# Designing an antibody Fv against cob(I)yrinic acid a,c-diamide adenosyltransferase

Target sequence: MIILYTGDGKGKTTAALGAAIRALGYGERVIIIQFLKSWKTGETLFLEELKKKNKNIEYYHFGSKEFITKKQNIKEARRTSKNVRLINKGDKEKAEKALELFIKKTRQTKQTRKEQQKPFLIVLDEINLTIHFKLLNKRSVLKAIKQASKQGINIILTGRYAPKEFYEIADLITEMKSKKHPFDKGILAKKGIDF

Starting Fv, with each chain numbered sequentially: VH: EVQLVESGGGLVQPGGSLRLSCAASGFTFRSYVMTWVRQAPGKGLEWIGYIIPKVGLTYYASWAKSRSTISRDTSKNTVYLQMGSLRAEDMAVYYCAREVAKEGSYIDAWGQGTTVTVSS VL: AIRMTQSPSSFSASTGDRVTITCQASESIDDELSWYQQKPGKAPKLLIYYADKLESGVPSRFSGSGSGTDFTLTISSLQPEDFATYYCAQNDSSGDQDTVFGGGTKVEIK

In silico complex, binder last:
Amino acid sequence: MIILYTGDGKGKTTAALGAAIRALGYGERVIIIQFLKSWKTGETLFLEELKKKNKNIEYYHFGSKEFITKKQNIKEARRTSKNVRLINKGDKEKAEKALELFIKKTRQTKQTRKEQQKPFLIVLDEINLTIHFKLLNKRSVLKAIKQASKQGINIILTGRYAPKEFYEIADLITEMKSKKHPFDKGILAKKGIDF
Amino acid sequence: EVQLVESGGGLVQPGGSLRLSCAASGFTFRSYVMTWVRQAPGKGLEWIGYIIPKVGLTYYASWAKSRSTISRDTSKNTVYLQMGSLRAEDMAVYYCAREVAKEGSYIDAWGQGTTVTVSS
Amino acid sequence: AIRMTQSPSSFSASTGDRVTITCQASESIDDELSWYQQKPGKAPKLLIYYADKLESGVPSRFSGSGSGTDFTLTISSLQPEDFATYYCAQNDSSGDQDTVFGGGTKVEIK
């Protein structure tokens, strides 16, 4: 099953982590790969501790400690974060490493792999933006996702600006729309809710 | 057999509006992207926008965004284009097209077009 | 948005001629380029997708090449039915997700 969580509203990563928790509750193997971001949040603190104690979860993060964006978005991004910069070559290299890891974790041989080592669920957090920023080749990503899905691996794709091809391949699509946001009224991000 | 049939063209006055329909048949409507393209007399092809019928998501060319609405009715396998504040330069043949979006995207089928004339 | 520059805008040719039409993108689009044929009073028709893949039912005298920013449509031996206008297009769903057409190339009988 391929699941797409997209839209400009909050909740995309949280929904993916909720699905991961459900799968772990049934003893399934889960892999979480976060693209584009490498800063500490409530969920990263929890996942770093959880992976030390739970053999069924793997957690990886690739990306910048800074919020990255395009030229036309730089002013708006700076209104919400002080640690913002433009996309650079290093961001592409980190995204490519994350995709390579995904492919490795889905690659199985009939002789060396058993059902215990095949992940039940892989979360590709912020993968949508890697395509939007042209950090990853869209057709390479689509091929990797389809090959993993043919092996029976469930995949969650998250992020804003999903390419239209993700809508085609997804079996379940949830679009989260922003209707009202506290920052529009000058309310700052709240620890434990927003980060 | 894939068929796309546009309708709703005709004569409109400047400042008026148009509402075009595209009836789709011969394929699974929800499995494709549907696109509007226009062509002014003696001019090239100009993309207007698309809709993903499965979810109703739309994208528009920057020039069209402020005055255009693309919508669909999945029960009728039909896509619509509404455009307001019409001008002489909006005189064109309006095409509905089907777009494959699997490993990349391209338009693989076109309707016959419907003509919109803007009078002076 | 990405700009597509198509050359030439028109030219005259004879049956049997080898015809080459070029298309240039303002930034890399990898191989996400398609070619269309349009005859007067008719809708466009797909010839080539993914820069070099021939659509089913299109004669093998049509071929496409290129990647990145520079693309070429070739007709190896022009036939009477090939006198038409040709358009390139890119459908880059990464980035701005726009479709952008080239200006067109009219192939006229000499």

All structures and outcomes here come from computational prediction, and none has been tested experimentally.

## The CDRs around K164 and R139

The first design combines H:Y50->E, H:S105->K and L:D31->F (H: and L: mark the binder's heavy and light chains; target residues have no prefix). H:Y50 rests against K164, H:S105 grazes K164 and E165, and L:D31 forms a salt bridge with R139. The combination is predicted to weaken binding greatly. The model finds no reliable pose. Losing the salt bridge and putting a lysine near K164 could both hurt, but their effects cannot be separated.

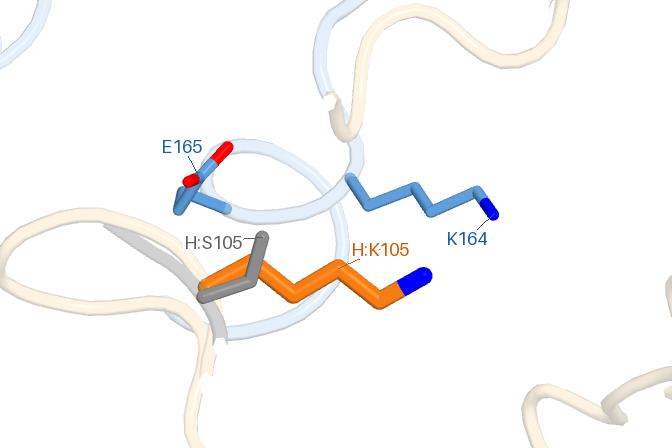
H:S105->K beside K164 and E165, with the old side chain gray, the new one orange and target residues blue. Here and below, any dashes link polar atoms that lie close in one sampled model; a bond that most other predictions lack is treated as absent in the text.

Next come H:S31->T, L:Y50->N and L:S93->Y. H:S31 brushes E168, L:Y50 lies against R139, and L:S93 hydrogen-bonds to K138 and E165 while touching K164. The modelled interaction gets much weaker, and the placement becomes uncertain. Asparagine offers arginine less surface than a ring does, and tyrosine may not fit the serine's polar niche.

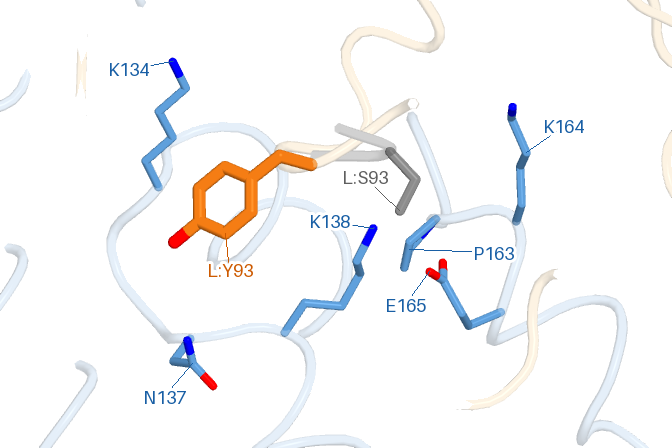
L:S93->Y with K138, K164, E165 and their neighbors.

Three adjacent CDR-L3 swaps follow: L:G95->L, L:D96->R and L:Q97->S. The glycine's backbone hydrogen-bonds to H132, the aspartate skims K70 and Q72, and the glutamine bonds to the backbone of A162. Predicted binding falls sharply, with no dependable pose. Restricting the backbone, reversing a charge near lysine and shortening a hydrogen-bonding side chain are all plausible costs.

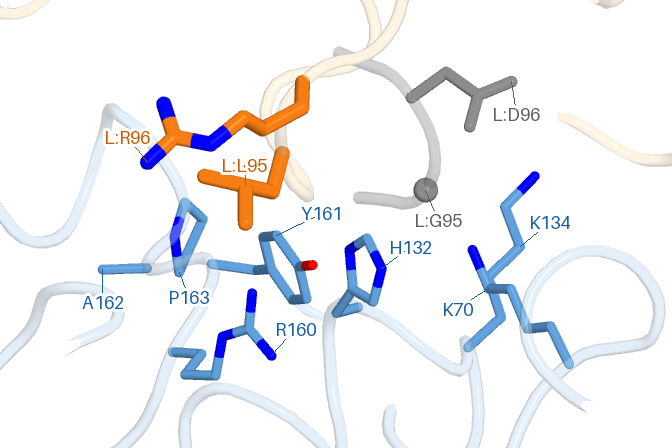
L:G95->L and L:D96->R laid onto the earlier pose, near K70, H132 and K134.

Another design makes H:K54->R, H:K102->M and H:G104->F. H:K54 bonds to the backbone of Y167 and A170 and touches I173. H:K102 lightly contacts L142, K146, E165 and E168, and H:G104 lies just within reach of K138, L142 and E165. These swaps are predicted to weaken binding severely. No clear pose emerges, perhaps because a ring needs more room than the glycine leaves.

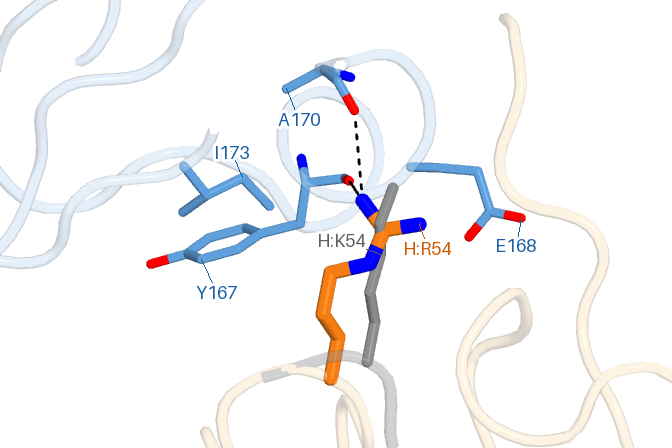
H:K54->R with Y167, E168, A170 and I173.

## The light chain near K134

Now consider L:D30->W, L:E55->Q and L:D92->S. L:D30 hydrogen-bonds to N137, L:E55 has no lasting target contact, and L:D92 pairs with K134. Together they are predicted to strengthen binding, and this becomes the working design.

The tryptophan spreads over K134, L136 and N137, L:S92 grazes K138 and K164, and L:Q55 stays clear of the target. H:V33 gains contact with E168, and L:D31 settles against R139. H:K54 trades A170 and I173 for a bond to the backbone of E168, while L:S93 loses its bond to K138. A broad ring covering leucine and the hydrocarbon stem of lysine may outweigh the lost polar contacts, although no swap is tested alone.

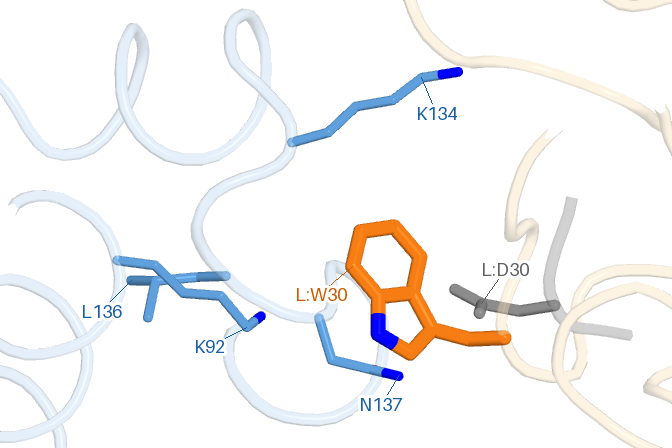
L:D30->W with K92, K134, L136 and N137.

## CDR-H3, CDR-H1 and CDR-L3

H:G104->R alone replaces a glycine that lightly touches K138, R139, L142 and E165. The modelled interaction gets far weaker, leaving no trustworthy pose. Crowding, charge repulsion or lost backbone freedom could explain this.

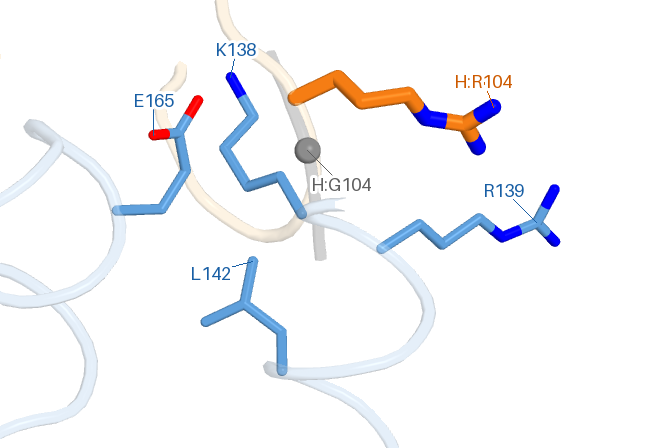
H:G104->R among K138, R139, L142 and E165.

The opposite charge, H:G104->D, comes with H:Y32->L and L:G95->K. The latter two positions make faint contact with E168 and H132, respectively. This design is also predicted to weaken binding greatly, and the model cannot place it reliably. Aromatic, basic and acidic replacements of H:G104 now share an outcome. This suggests that space or backbone shape matters more than charge, though only arginine is tested alone.

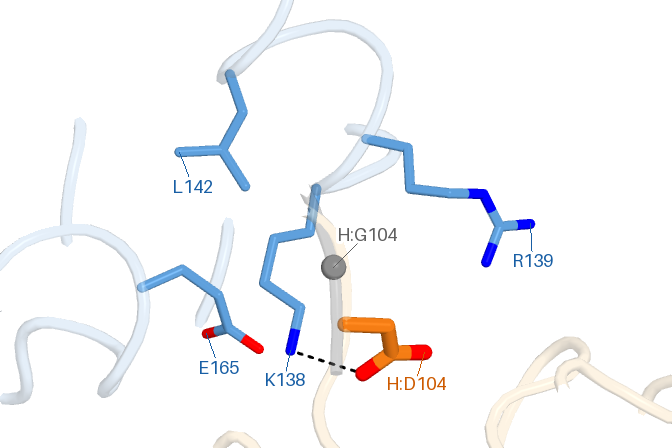
H:G104->D among K138, R139, L142 and E165.

The next design carries H:S31->L, L:N91->Y and L:S94->Y. The serines brush E168 and H132, respectively, and L:N91 hydrogen-bonds to K164. Computed binding drops steeply, with no settled pose. Two new rings may crowd CDR-L3 while displacing a partner of K164.

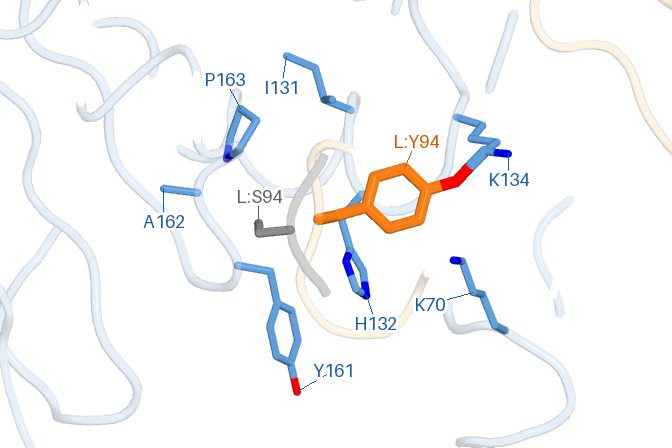
L:S94->Y near I131, H132, K134 and Y161.

L:S94->Y appears again, with H:Y50->E and L:S92->T. Beforehand, L:S94 skims H132, H:Y50 leans on K164, and L:S92 grazes K138 and K164. The modelled interaction gets much weaker. Yet H:E50 forms a salt bridge with K164, L:Y94 rests on K134, and the backbone of L:S28 bonds to K134. L:T92 keeps only a light touch on K138, and H:V33 leaves E168. The contacts do not explain so large a loss, a reminder that a new salt bridge guarantees nothing.

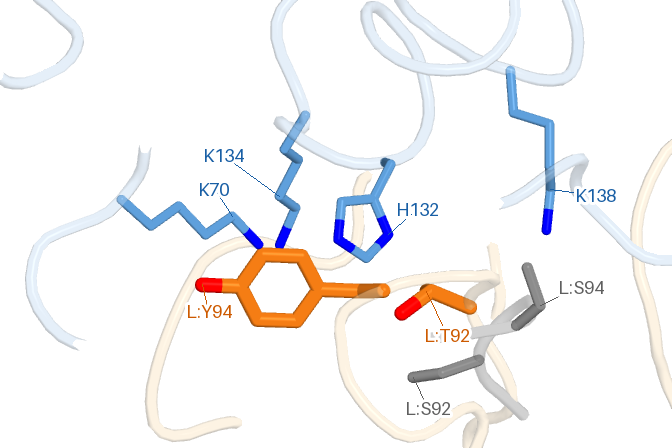
L:S94->Y and L:S92->T near H132, K134 and K138, with the old binder laid onto the new pose.

H:V55->T, L:Y50->F and L:G95->P alter residues that contact Y167, R139 and, faintly, H132, in that order. The set is predicted to weaken binding substantially. H:T55 and L:F50 keep their partners, L:P95 meets Y161, and L:S93 gains a bond to E165. However, H:E103 loses a salt bridge with K146, and L:E32 no longer lies against R139. Proline's rigid backbone may shift the fit, but the other swaps could contribute.

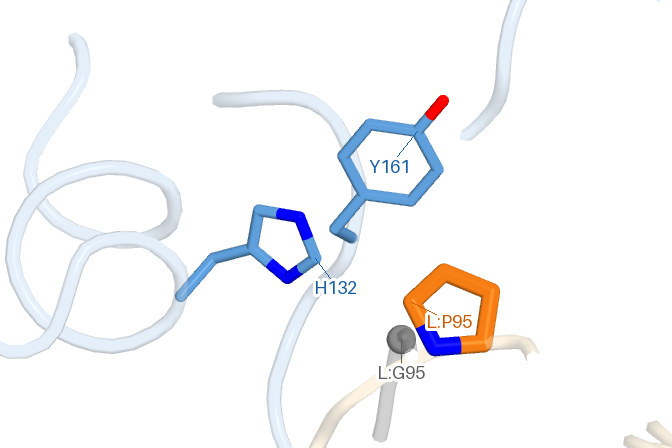
L:G95->P with H132 and Y161.

H:Y32->R by itself replaces a ring that just reaches E168. The modelled interaction gets weaker. Despite its complementary charge, the arginine finds no steady partner. H:A101 gains contact and a backbone hydrogen bond with E168, but H:V33 loses E168 and H:K54 loses its bonds to the backbone of Y167 and E168. The tyrosine may help position neighboring residues.

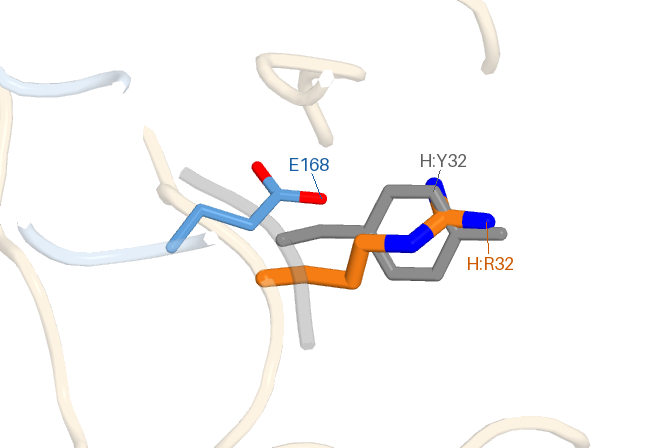
H:Y32->R with E168.

L:S94->G removes a side chain that only brushes H132. The swap is predicted to strengthen binding and joins the working design. The backbone of L:G94 now hydrogen-bonds to K138, and L:G95 makes a backbone-to-backbone bond with I131. L:D96 switches its salt bridge from K70 to K134, while H:A101 loses contact with K164. Glycine probably lets the loop adopt a shape that brings its backbone to the target.

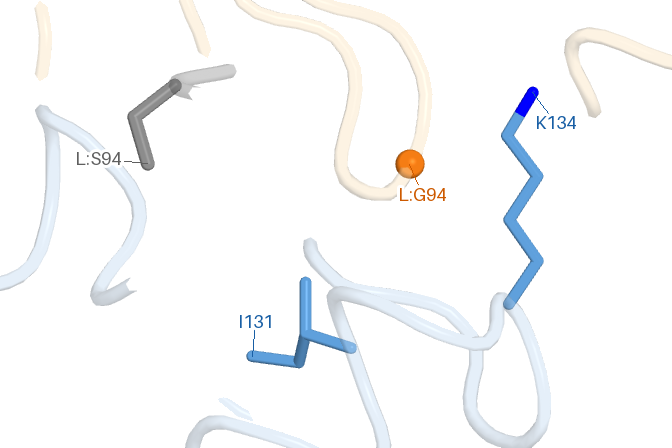
L:S94->G near I131 and K134, with the old binder laid onto the new pose.

## The loops facing E168, E165 and K138

H:A101->R lengthens a small residue that sits against E168. Predicted binding becomes far weaker, and no convincing pose remains. The charges look suitable, but arginine may be too large here or be repelled by nearby K164.

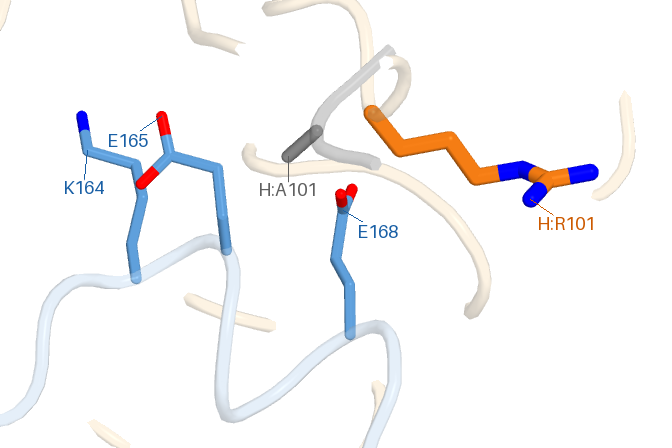
H:A101->R with K164, E165 and E168.

H:Y50->Q, H:S105->Q and L:E32->D are tried together. H:Y50 lies along K164, H:S105 bonds to E165 through both backbone and side chain, and L:E32 pairs with K138 while touching R139. The modelled interaction weakens drastically, and the pose is unresolved. Reach may matter, since aspartate is shorter than glutamate and glutamine is longer than serine. The loss of the ring could also count.

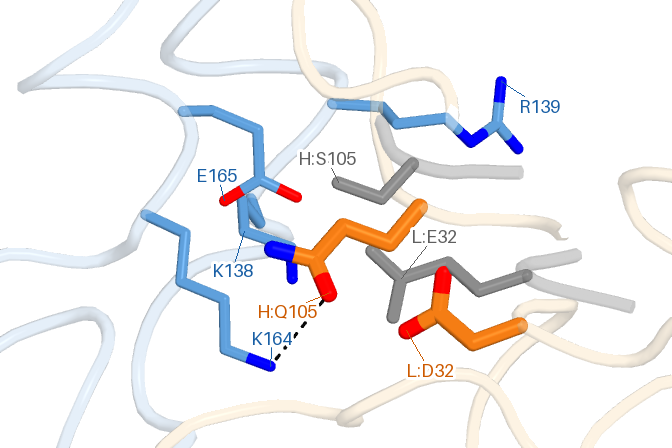
H:S105->Q and L:E32->D with K138, R139, K164 and E165.

H:P53->T changes a CDR-H2 residue with no persistent target contact. Predicted binding is essentially unchanged, so the working design keeps proline. Threonine also stays off the target, although H:A101 regains contact with K164. The loop apparently tolerates either residue.

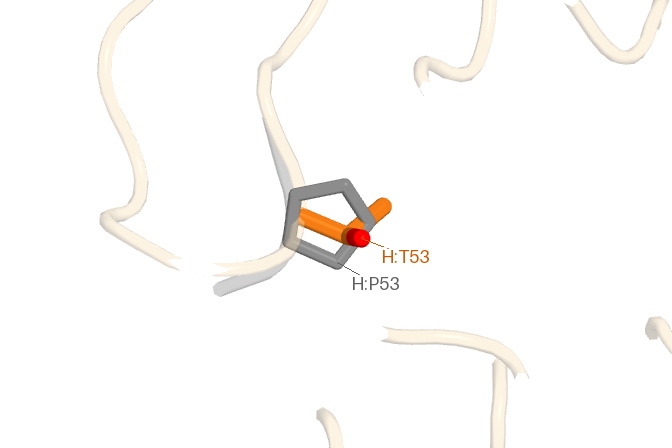
H:P53->T, with no target residue close enough to be drawn.

H:Y32->R returns alongside L:D31->E and L:G94->Y. H:Y32 grazes E168, L:D31 lies against R139 in a salt bridge, and the backbone of L:G94 bonds to K138. This design is predicted to weaken binding heavily.

H:R32 only skims E168, while L:E31 keeps R139 and adds a bond to N137. L:Y94 touches I131, K134 and K138 and bonds to the backbone of K138. Other heavy-chain contacts form, but H:V33 and H:K54 lose E168, and H:S105 loses its backbone bond to E165. The ring's gains may come at the cost of the overall fit. Every design with L:Y94 fares poorly in the model, though always with other swaps present.

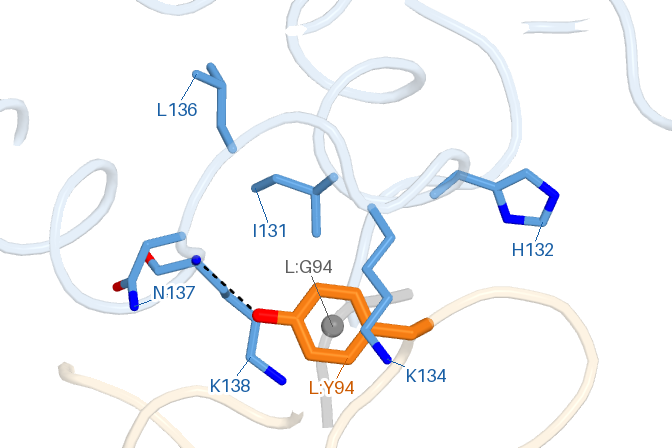
L:G94->Y with I131, K134, K138 and their neighbors.

## What the target wants from a binder

The best design carries L:D30->W, L:E55->Q, L:D92->S and L:S94->G. It has a confidently modelled interface and is predicted to bind much more strongly than the start.

Final sequence: VH: EVQLVESGGGLVQPGGSLRLSCAASGFTFRSYVMTWVRQAPGKGLEWIGYIIPKVGLTYYASWAKSRSTISRDTSKNTVYLQMGSLRAEDMAVYYCAREVAKEGSYIDAWGQGTTVTVSS VL: AIRMTQSPSSFSASTGDRVTITCQASESIWDELSWYQQKPGKAPKLLIYYADKLQSGVPSRFSGSGSGTDFTLTISSLQPEDFATYYCAQNSSGGDQDTVFGGGTKVEIK

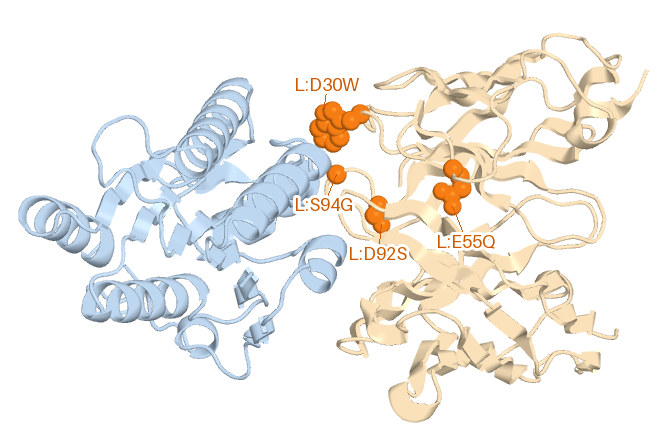
The whole final complex, with the target pale blue, the binder pale orange and side chains that differ from the start as orange spheres.

The predictions favor acidic partners for the target's basic residues: H:E99 for K164, H:E103 for K146, L:E32 for K138, L:D31 for R139, and L:E27 and L:D96 for K134. Rings complement these salt bridges, with H:Y50 against K164, L:Y50 against R139 and L:W30 over K134 and N137. Aliphatic H:I52 and H:L57 cover Y167, and H:K54 bonds to the backbone of Y167 and E168. Many of these residues are never varied alone, so their individual worth is inferred.

Where the loops approach closely, the predictions favor small side chains. These include compact H:V33 and H:A101 at E168, polar H:S105 at E165, and polar L:N91 and L:S92 at K164. Glycine is preferred at H:G104, L:G94 and L:G95. The modelled results argue against adding bulk at those glycines, and against placing arginine at H:Y32 or H:A101 simply because a glutamate is near.